Q: The target is a DUF4440 domain-containing protein from Mycolicibacterium, and the binder is a nanobody.

Target sequence: MADELFDVLIALEHRGWQSLCDGTGGDFCRDVLAEDVLLELGDGVIMDRVALTQTLGATQARMPPWTGYQIAGAHLLSVGAKAAAVEYIGTGYPGGGDPAFVATVCSVYRRTGRDWKLVLCRHTG

Starting design: QVQLQESGGGLVQAGGSLRLSCAASGSVSNIYEMGWYRQAPGKQRELVAHSTIGGSTNYADSVKGRFTISRDNAKNTVYLQMNSLKPEDTAVYYCNALKGVSMFGPIDYWGQGTQVTVSS

The two are predicted to dock like this:
């Protein structure tokens, strides 16, 4: 049960990071973000789904696809019967000699029916 | 939040020069790219030049050889040296900073703009 849940949630996190490498960020956001998601991405500003979608529409083509990423030290945090979190250290590799992006990530998911949706994500550096 | 403050705009005769500056403050870690866009009345905003933290630069064709972008990473400041100015360079010039984020892609921030007017 817990191992299966961990595998499901970490696979969603991998899908998110991979989307920066292959340009599928729109699909990831459409499929995985809850309608009421809140995102705090390391600058003290909280974004909702609308703000994120508008921002990504404007910025996605301005960076080349990342060359890779890493997820390290991931573990599951139980929140409730239909809610769980994963916490890990994420590293993104932009390539071209540019510095890697590194953040501690906490992602909270809520189950609705058969699906797990991201409801809260916070990055700390 | 990142705040961007432009300076250096103004009125100049064709053939003249101006130097724009843009200083970033606030949450300035992980700023991947800083640069300049411009918007003339009735036109869409267009890229002028940008510089990445690693030193890569890109210029619009219309400004190559006349404009030079430079960046001071320690001060989180970007500069645009504009030489051989033409009336068609007249626009509001906006500073932009692109901040790298994790699995959700990059997020950018805009300055309030500075007017550049080139008289013939």
């Amino acid at each position: 049960m817990a191992d299966e849940l961990f595998d499901v949630l970490i696979a969603l996190e991998h899908r998110g990071w991979q989307s920066l490498c292959d340009g599928t960020g729109g699909d990831f956001c459409r499929d995985v973000l809850a309608e009421d998601v809140l995102l705090e991405l390391g600058d003290g500003v909280i974004m909702d789904r609308v703000a994120l979608t508008q921002t990504l529409g404007a910025t996605q083509a301005r960076m080349p696809p990342w060359t890779g990423y890493q997820i390290a030290g991931a573990h599951l945090l139980s929140v409730g019967a239909k809610a769980a979190a994963v916490e890990y250290i994420g590293t993104g590799y932009p390539g071209g000699g540019d510095p890697a992006f590194v953040a501690t990530v906490c992602s909270v998911y809520r189950r609705t029916g058969r699906d797990w949706k991201l409801v809260l994500c916070r990055h700390t550096g | 939040q990142v705040q961007l403050q432009e300076s250096g705009g103004g009125l100049v005769q064709a053939g003249g020069s101006l130097r724009l500056s843009c200083a970033a403050s606030g949450s300035v870690s992980n700023i991947y790219e800083m640069g300049w866009y411009r918007q003339a009345p009735g036109k869409q905003r267009e890229l002028v030049a940008h510089s990445t933290i690693g030193g890569s630069t890109n210029y619009a064709d219309s400004v190559k050889g006349r404009f030079t972008i430079s960046r001071d990473n320690a001060k989180n400041t970007v500069y645009l040296q504009m030489n051989s100015l033409k009336p068609e360079d007249t626009a509001v010039y906006y500073c932009n900073a692109l901040k790298g984020v994790s699995m959700f892609g990059p997020i950018d921030y805009w300055g309030q703009g500075t007017q550049v007017t080139v008289s013939s």

How does the starting design sit on the target?

A: The complexes are modelled, and every binding outcome is a prediction drawn from them, not a measurement. Numbering is sequential along each chain, with no antibody scheme.

The binder's CDR3 loop makes most of the contact. Its M103 lies against target E13, G16 and W17, and its F104 sits among hydrophobic target residues including F28, L39 and L52. Binder E33 and D108 form salt bridges with target R62, while CDR1 and CDR2 meet the target loop around D98.

Q: Briefly: G105R and binding?

A: It is predicted to impair it greatly. Binder G105, in CDR3, only grazes target L20 and L56, and with arginine the model finds no reliable placement. A long, charged side chain probably cannot fit beside those leucines. The starting sequence remains the working design.

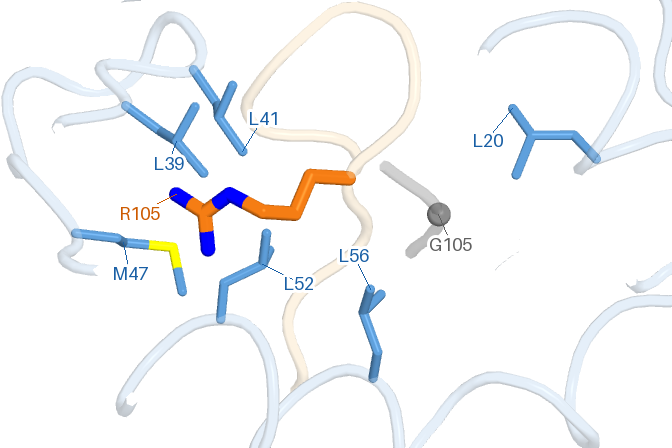
G105R laid onto the earlier design's pose near target L20 and L56, with the old side chain gray, the new one orange and target residues blue. Each close-up shows one of several predicted models, with close polar atoms joined by dashes; the description keeps to bonds found in a majority of the models.

Q: Consider Y32F. Does it raise, lower, or preserve binding?

A: It roughly preserves predicted binding, and is not kept. In CDR1, Y32 rests against target M63 and D98 and hydrogen-bonds to the latter. Phenylalanine lacks the hydroxyl and makes no consistent contact, so those interactions seem dispensable in this design.

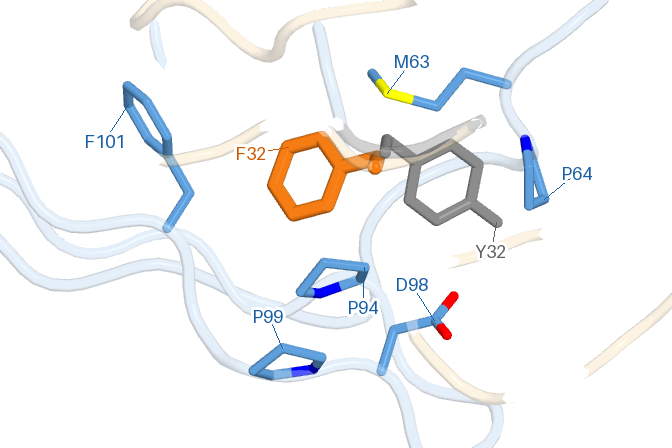
Y32F beside target M63, P64 and D98.

Q: How does V101A look for binding?

A: Unremarkable, with predicted binding about unchanged. Binder V101, in CDR3, touches target L41, whereas alanine touches target F101. One nonpolar contact may stand in for the other. The working design keeps valine.

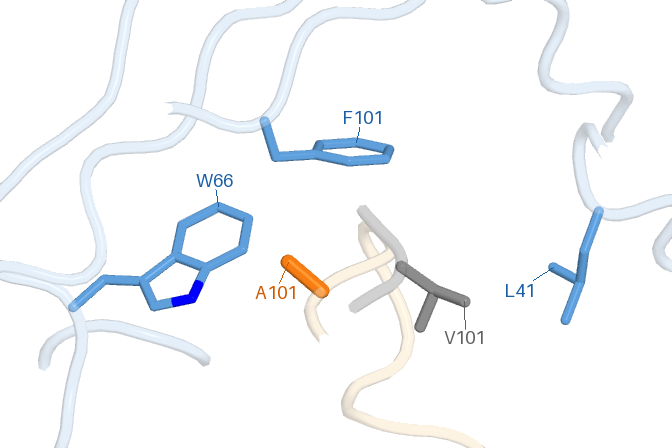
V101A with target L41, W66 and F101.

Q: Is the interaction likely to be reinforced by L98E?

A: No, the model has it badly undermined. Binder L98, in CDR3, lies against target T59 and R62. Glutamate could in principle pair with that arginine, yet no dependable pose emerges. Leucine's nonpolar packing may matter more here than an opposite charge.

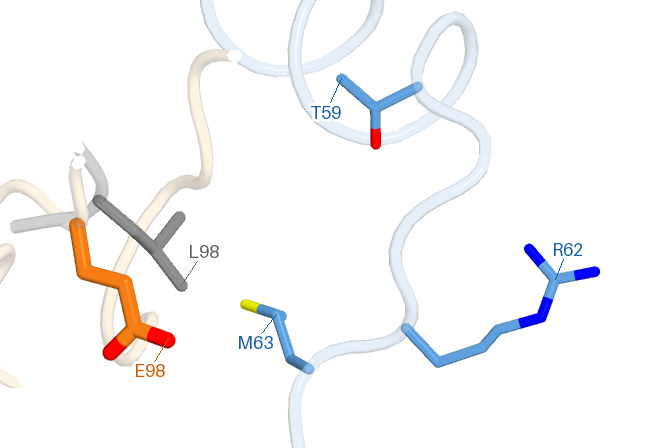
L98E next to target T59, R62 and M63.

Q: Does M103W favour binding or disfavour it?

A: Disfavours it, by prediction. The flexible methionine fits along the target helix at E13, G16 and W17, while the tryptophan design cannot be placed with confidence. A broad, rigid ring is plausibly too bulky there.

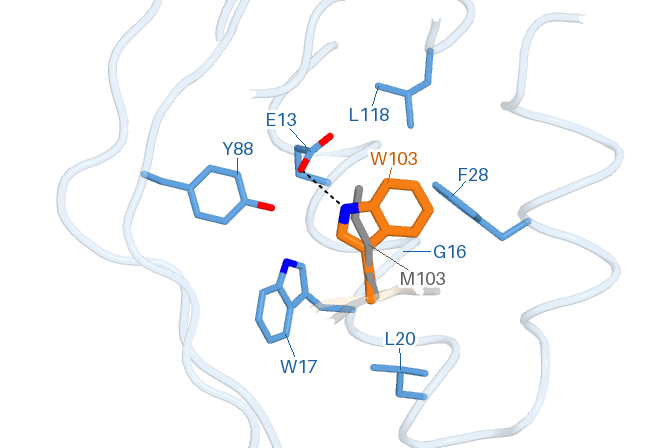
M103W near target E13, G16 and W17.

Q: Briefly: S102W and binding?

A: It impairs predicted binding. Binder S102, in CDR3, contacts target W17, F101 and H123, hydrogen-bonding to the histidine. With tryptophan the pose is uncertain. The substitution removes the hydroxyl and probably crowds these aromatic neighbours.

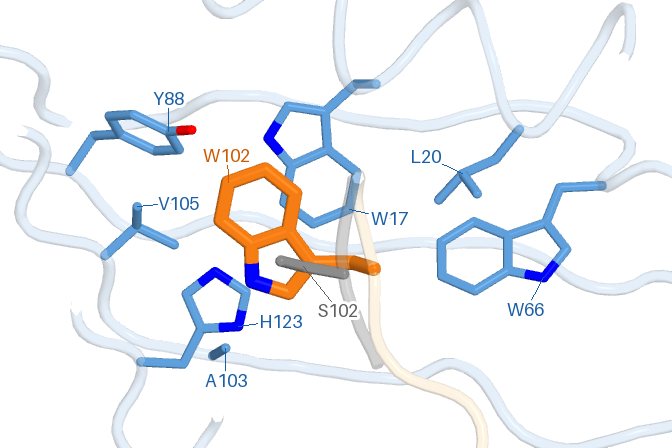
S102W among target W17, W66 and H123.

Q: Consider P106K. What does it do to binding?

A: Lowers it sharply in the model. Binder P106, in CDR3, nestles against target T59 and M63, and its backbone hydrogen-bonds to T59. Lysine yields no trustworthy pose. Proline restricts the backbone, so replacing it may cost the loop its shape as well as its packing.

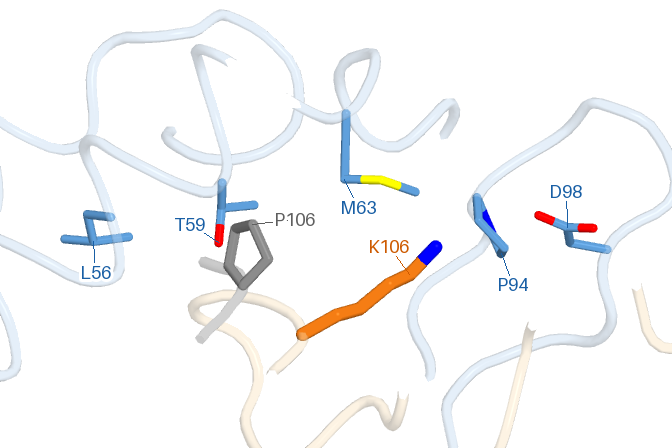
P106K with target L56, T59 and M63.

Q: How does L98S look for binding?

A: Poor; predicted binding deteriorates, though less than with glutamate. Leucine's contacts with target T59 and R62 again give way to an unsettled pose. Both results suggest that this position needs nonpolar bulk, with a negative charge adding a further penalty.

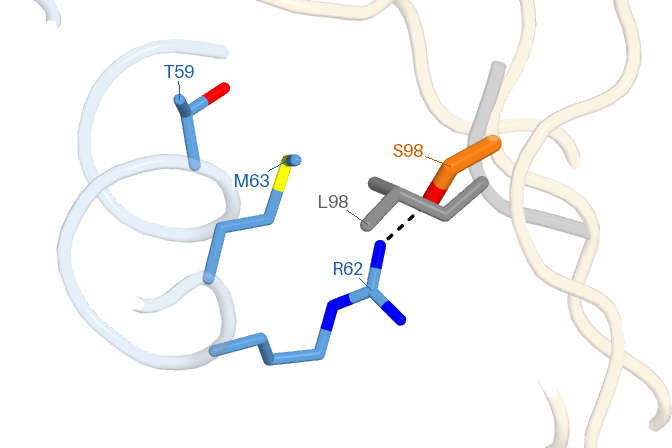
L98S beside target T59, R62 and M63.

Q: Is P106R likely to reinforce the interaction?

A: No, it is expected to undermine it severely. As with lysine, no reliable arrangement replaces proline's fit against target T59 and M63. Both replacements are long and positive, so the loss of the ring cannot be separated from the added size and charge.

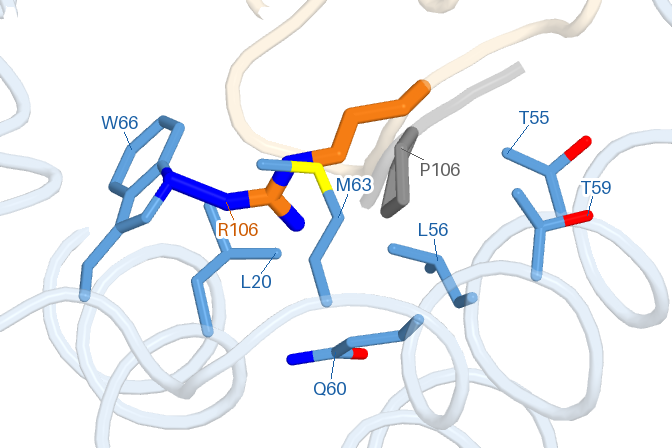
P106R near target T59, Q60 and M63.

Q: Does G100V favour binding or disfavour it?

A: Favours it, according to the prediction, and this becomes the working design. Binder G100, in CDR3, only brushes target F101, whereas valine packs against target M63, W66 and F101. It appears to fill a hydrophobic space that glycine leaves empty.

Elsewhere, binder N30 gains a hydrogen bond to the backbone of target A100, and binder I53 and K99 reach target D98 and D43, respectively. Binder Q1 loses its contact with target V45, and binder D108 its contact with target T59.

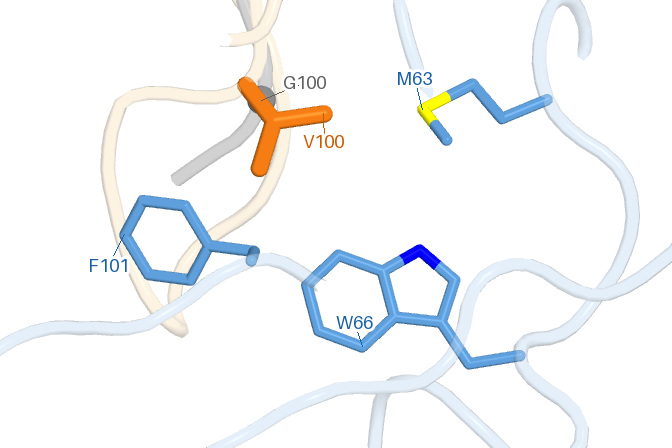
G100V with target M63, W66 and F101.

Q: Briefly: V100L and binding?

A: No real effect is predicted, so valine stays. Leucine touches the same target residues, M63, W66 and F101. Other contacts come and go: binder D108 regains target T59, for instance, while binder N30 loses its bond to target A100. Either aliphatic side chain seems to cover the patch adequately.

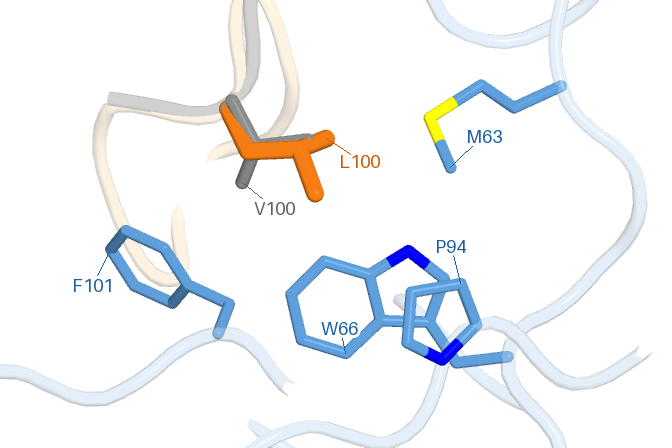
V100L beside target M63, W66 and F101.

Q: Consider S102V. Does it raise, lower, or preserve binding?

A: Lowers it, as computed. In the working design, binder S102 lies against target L41 and H123. Valine meets target W17 and W66 instead, and among other shifts, the backbone hydrogen bond between binder V101 and target G42 disappears. A branched, nonpolar side chain may push this stretch of CDR3 out of position.

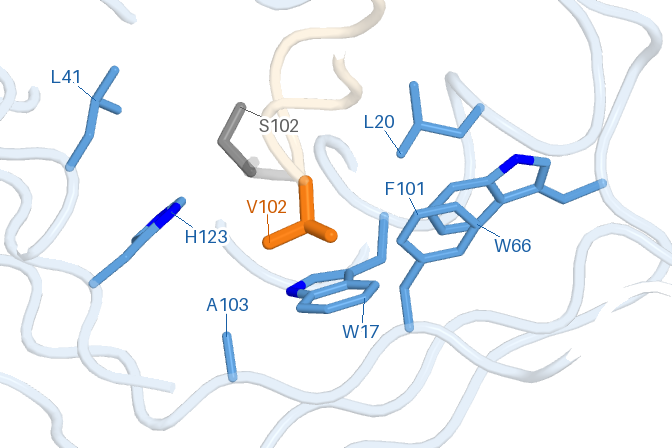
S102V among target W17, L41, W66 and H123.

Q: How does Y32H look for binding?

A: Promising: predicted binding improves, and Y32H joins G100V in the working design. Before this substitution, binder Y32 touches target M63, P64 and D98 but no longer has its hydrogen bond. Histidine keeps the M63 and D98 contacts and hydrogen-bonds to D98. Binder N30 also gains a bond to the backbone of target P99, while binder I53 loses touch with that proline.

A smaller polar ring may suit this acidic loop. The bond to target D98 is unlikely to be the whole reason, since Y32F loses it at little cost.

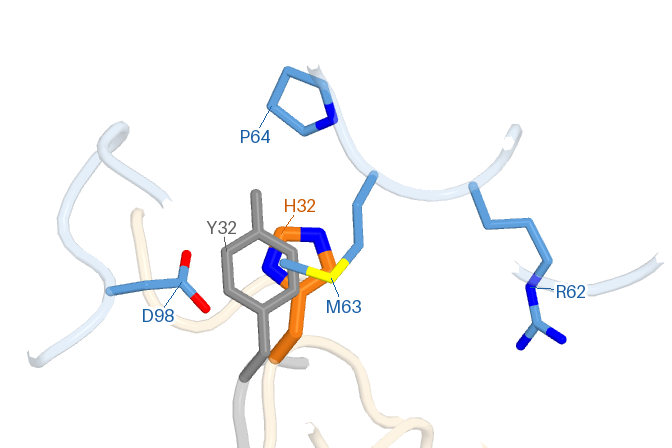
Y32H next to target M63, P64 and D98.

Q: Is the interaction likely to be reinforced by I53Y?

A: Yes, the model has it reinforced, and I53Y is carried into the working design. In CDR2, I53 touches only target D98, while tyrosine spans target D98 and P99. Aromatic rings often pack well against proline, which may explain the gain. Binder F104 also picks up a contact with target H123.

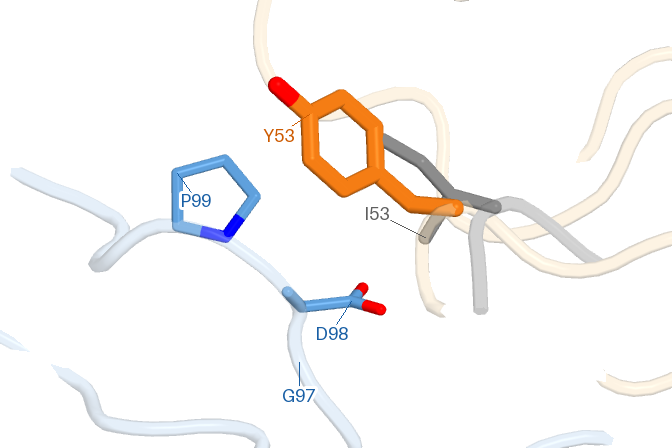
I53Y alongside target G97, D98 and P99.

Q: Does S102R favour binding or disfavour it?

A: It strongly disfavours predicted binding. Where serine touches target L41 and H123, arginine forms a salt bridge with target E13, hydrogen-bonds to H123 and lies against target W17, L20 and F101. However, binder N96 loses its hydrogen bond to target R62, binder L98 leaves target T59, and binder V100 leaves target F101. Making room for arginine seems to disturb the surrounding interface by more than its own contacts repay.

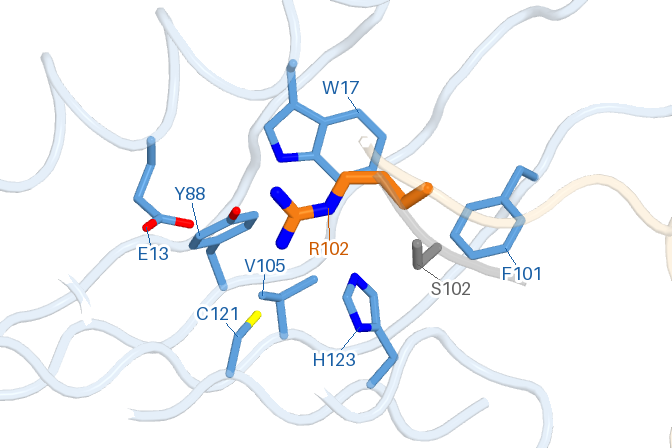
S102R with target E13, W17, F101 and H123.

Q: Briefly: F104I and binding?

A: It is predicted to impair it. Binder F104 contacts target F28, L39, L52, C121 and H123, and its backbone hydrogen-bonds to target Q60. Isoleucine reaches only target L39, L52 and L56, and neighbouring binder M103 loses its packing against target G16 and H123. The pocket apparently needs the ring's size and shape as well as its hydrophobicity.

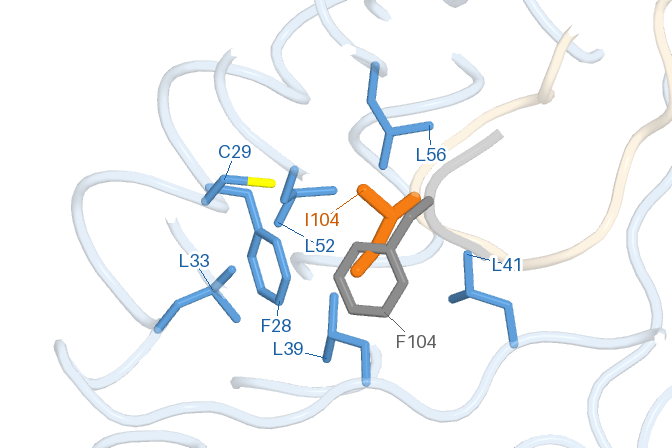
F104I among target F28, L39, L52 and L56.

Q: Which design comes out best overall?

A: G100V+Y32H+I53Y, which is predicted to bind far better than the start and has a confidently modelled interface.

Final design: QVQLQESGGGLVQAGGSLRLSCAASGSVSNIHEMGWYRQAPGKQRELVAHSTYGGSTNYADSVKGRFTISRDNAKNTVYLQMNSLKPEDTAVYYCNALKVVSMFGPIDYWGQGTQVTVSS

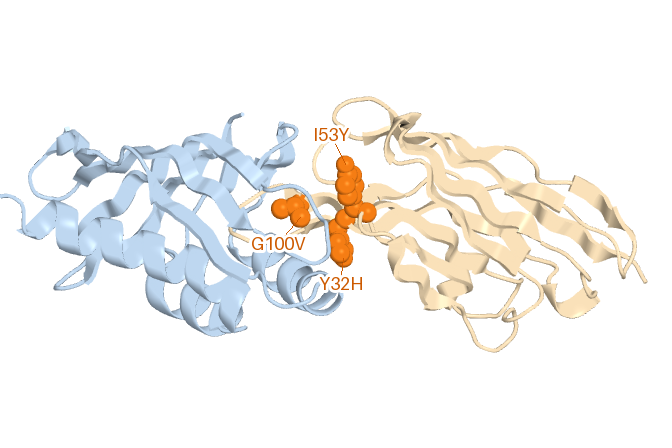
The whole final complex, with the target pale blue, the binder pale orange and the side chains of G100V+Y32H+I53Y as orange spheres.

Q: What does this target want from a binder?

A: The predictions favour a largely hydrophobic CDR3 with closely matched shapes. On the binder, that means phenylalanine at 104 for the pocket, methionine at 103 along the helix, leucine at 98 and proline at 106 against target T59, and valine or leucine at 100 against target M63, W66 and F101. Beside this core, they favour histidine at binder position 32 and tyrosine at 53, facing the target loop at D98 and P99. The salt bridges to target R62 are present in both the starting and final designs, though no substitution tests them directly.

They also favour keeping binder positions 102 and 105 small, as serine and glycine. The changes to avoid are charged replacements like those at binder positions 98, 102, 105 and 106, extra bulk at 102 or 103, and smaller side chains at 98 or 104.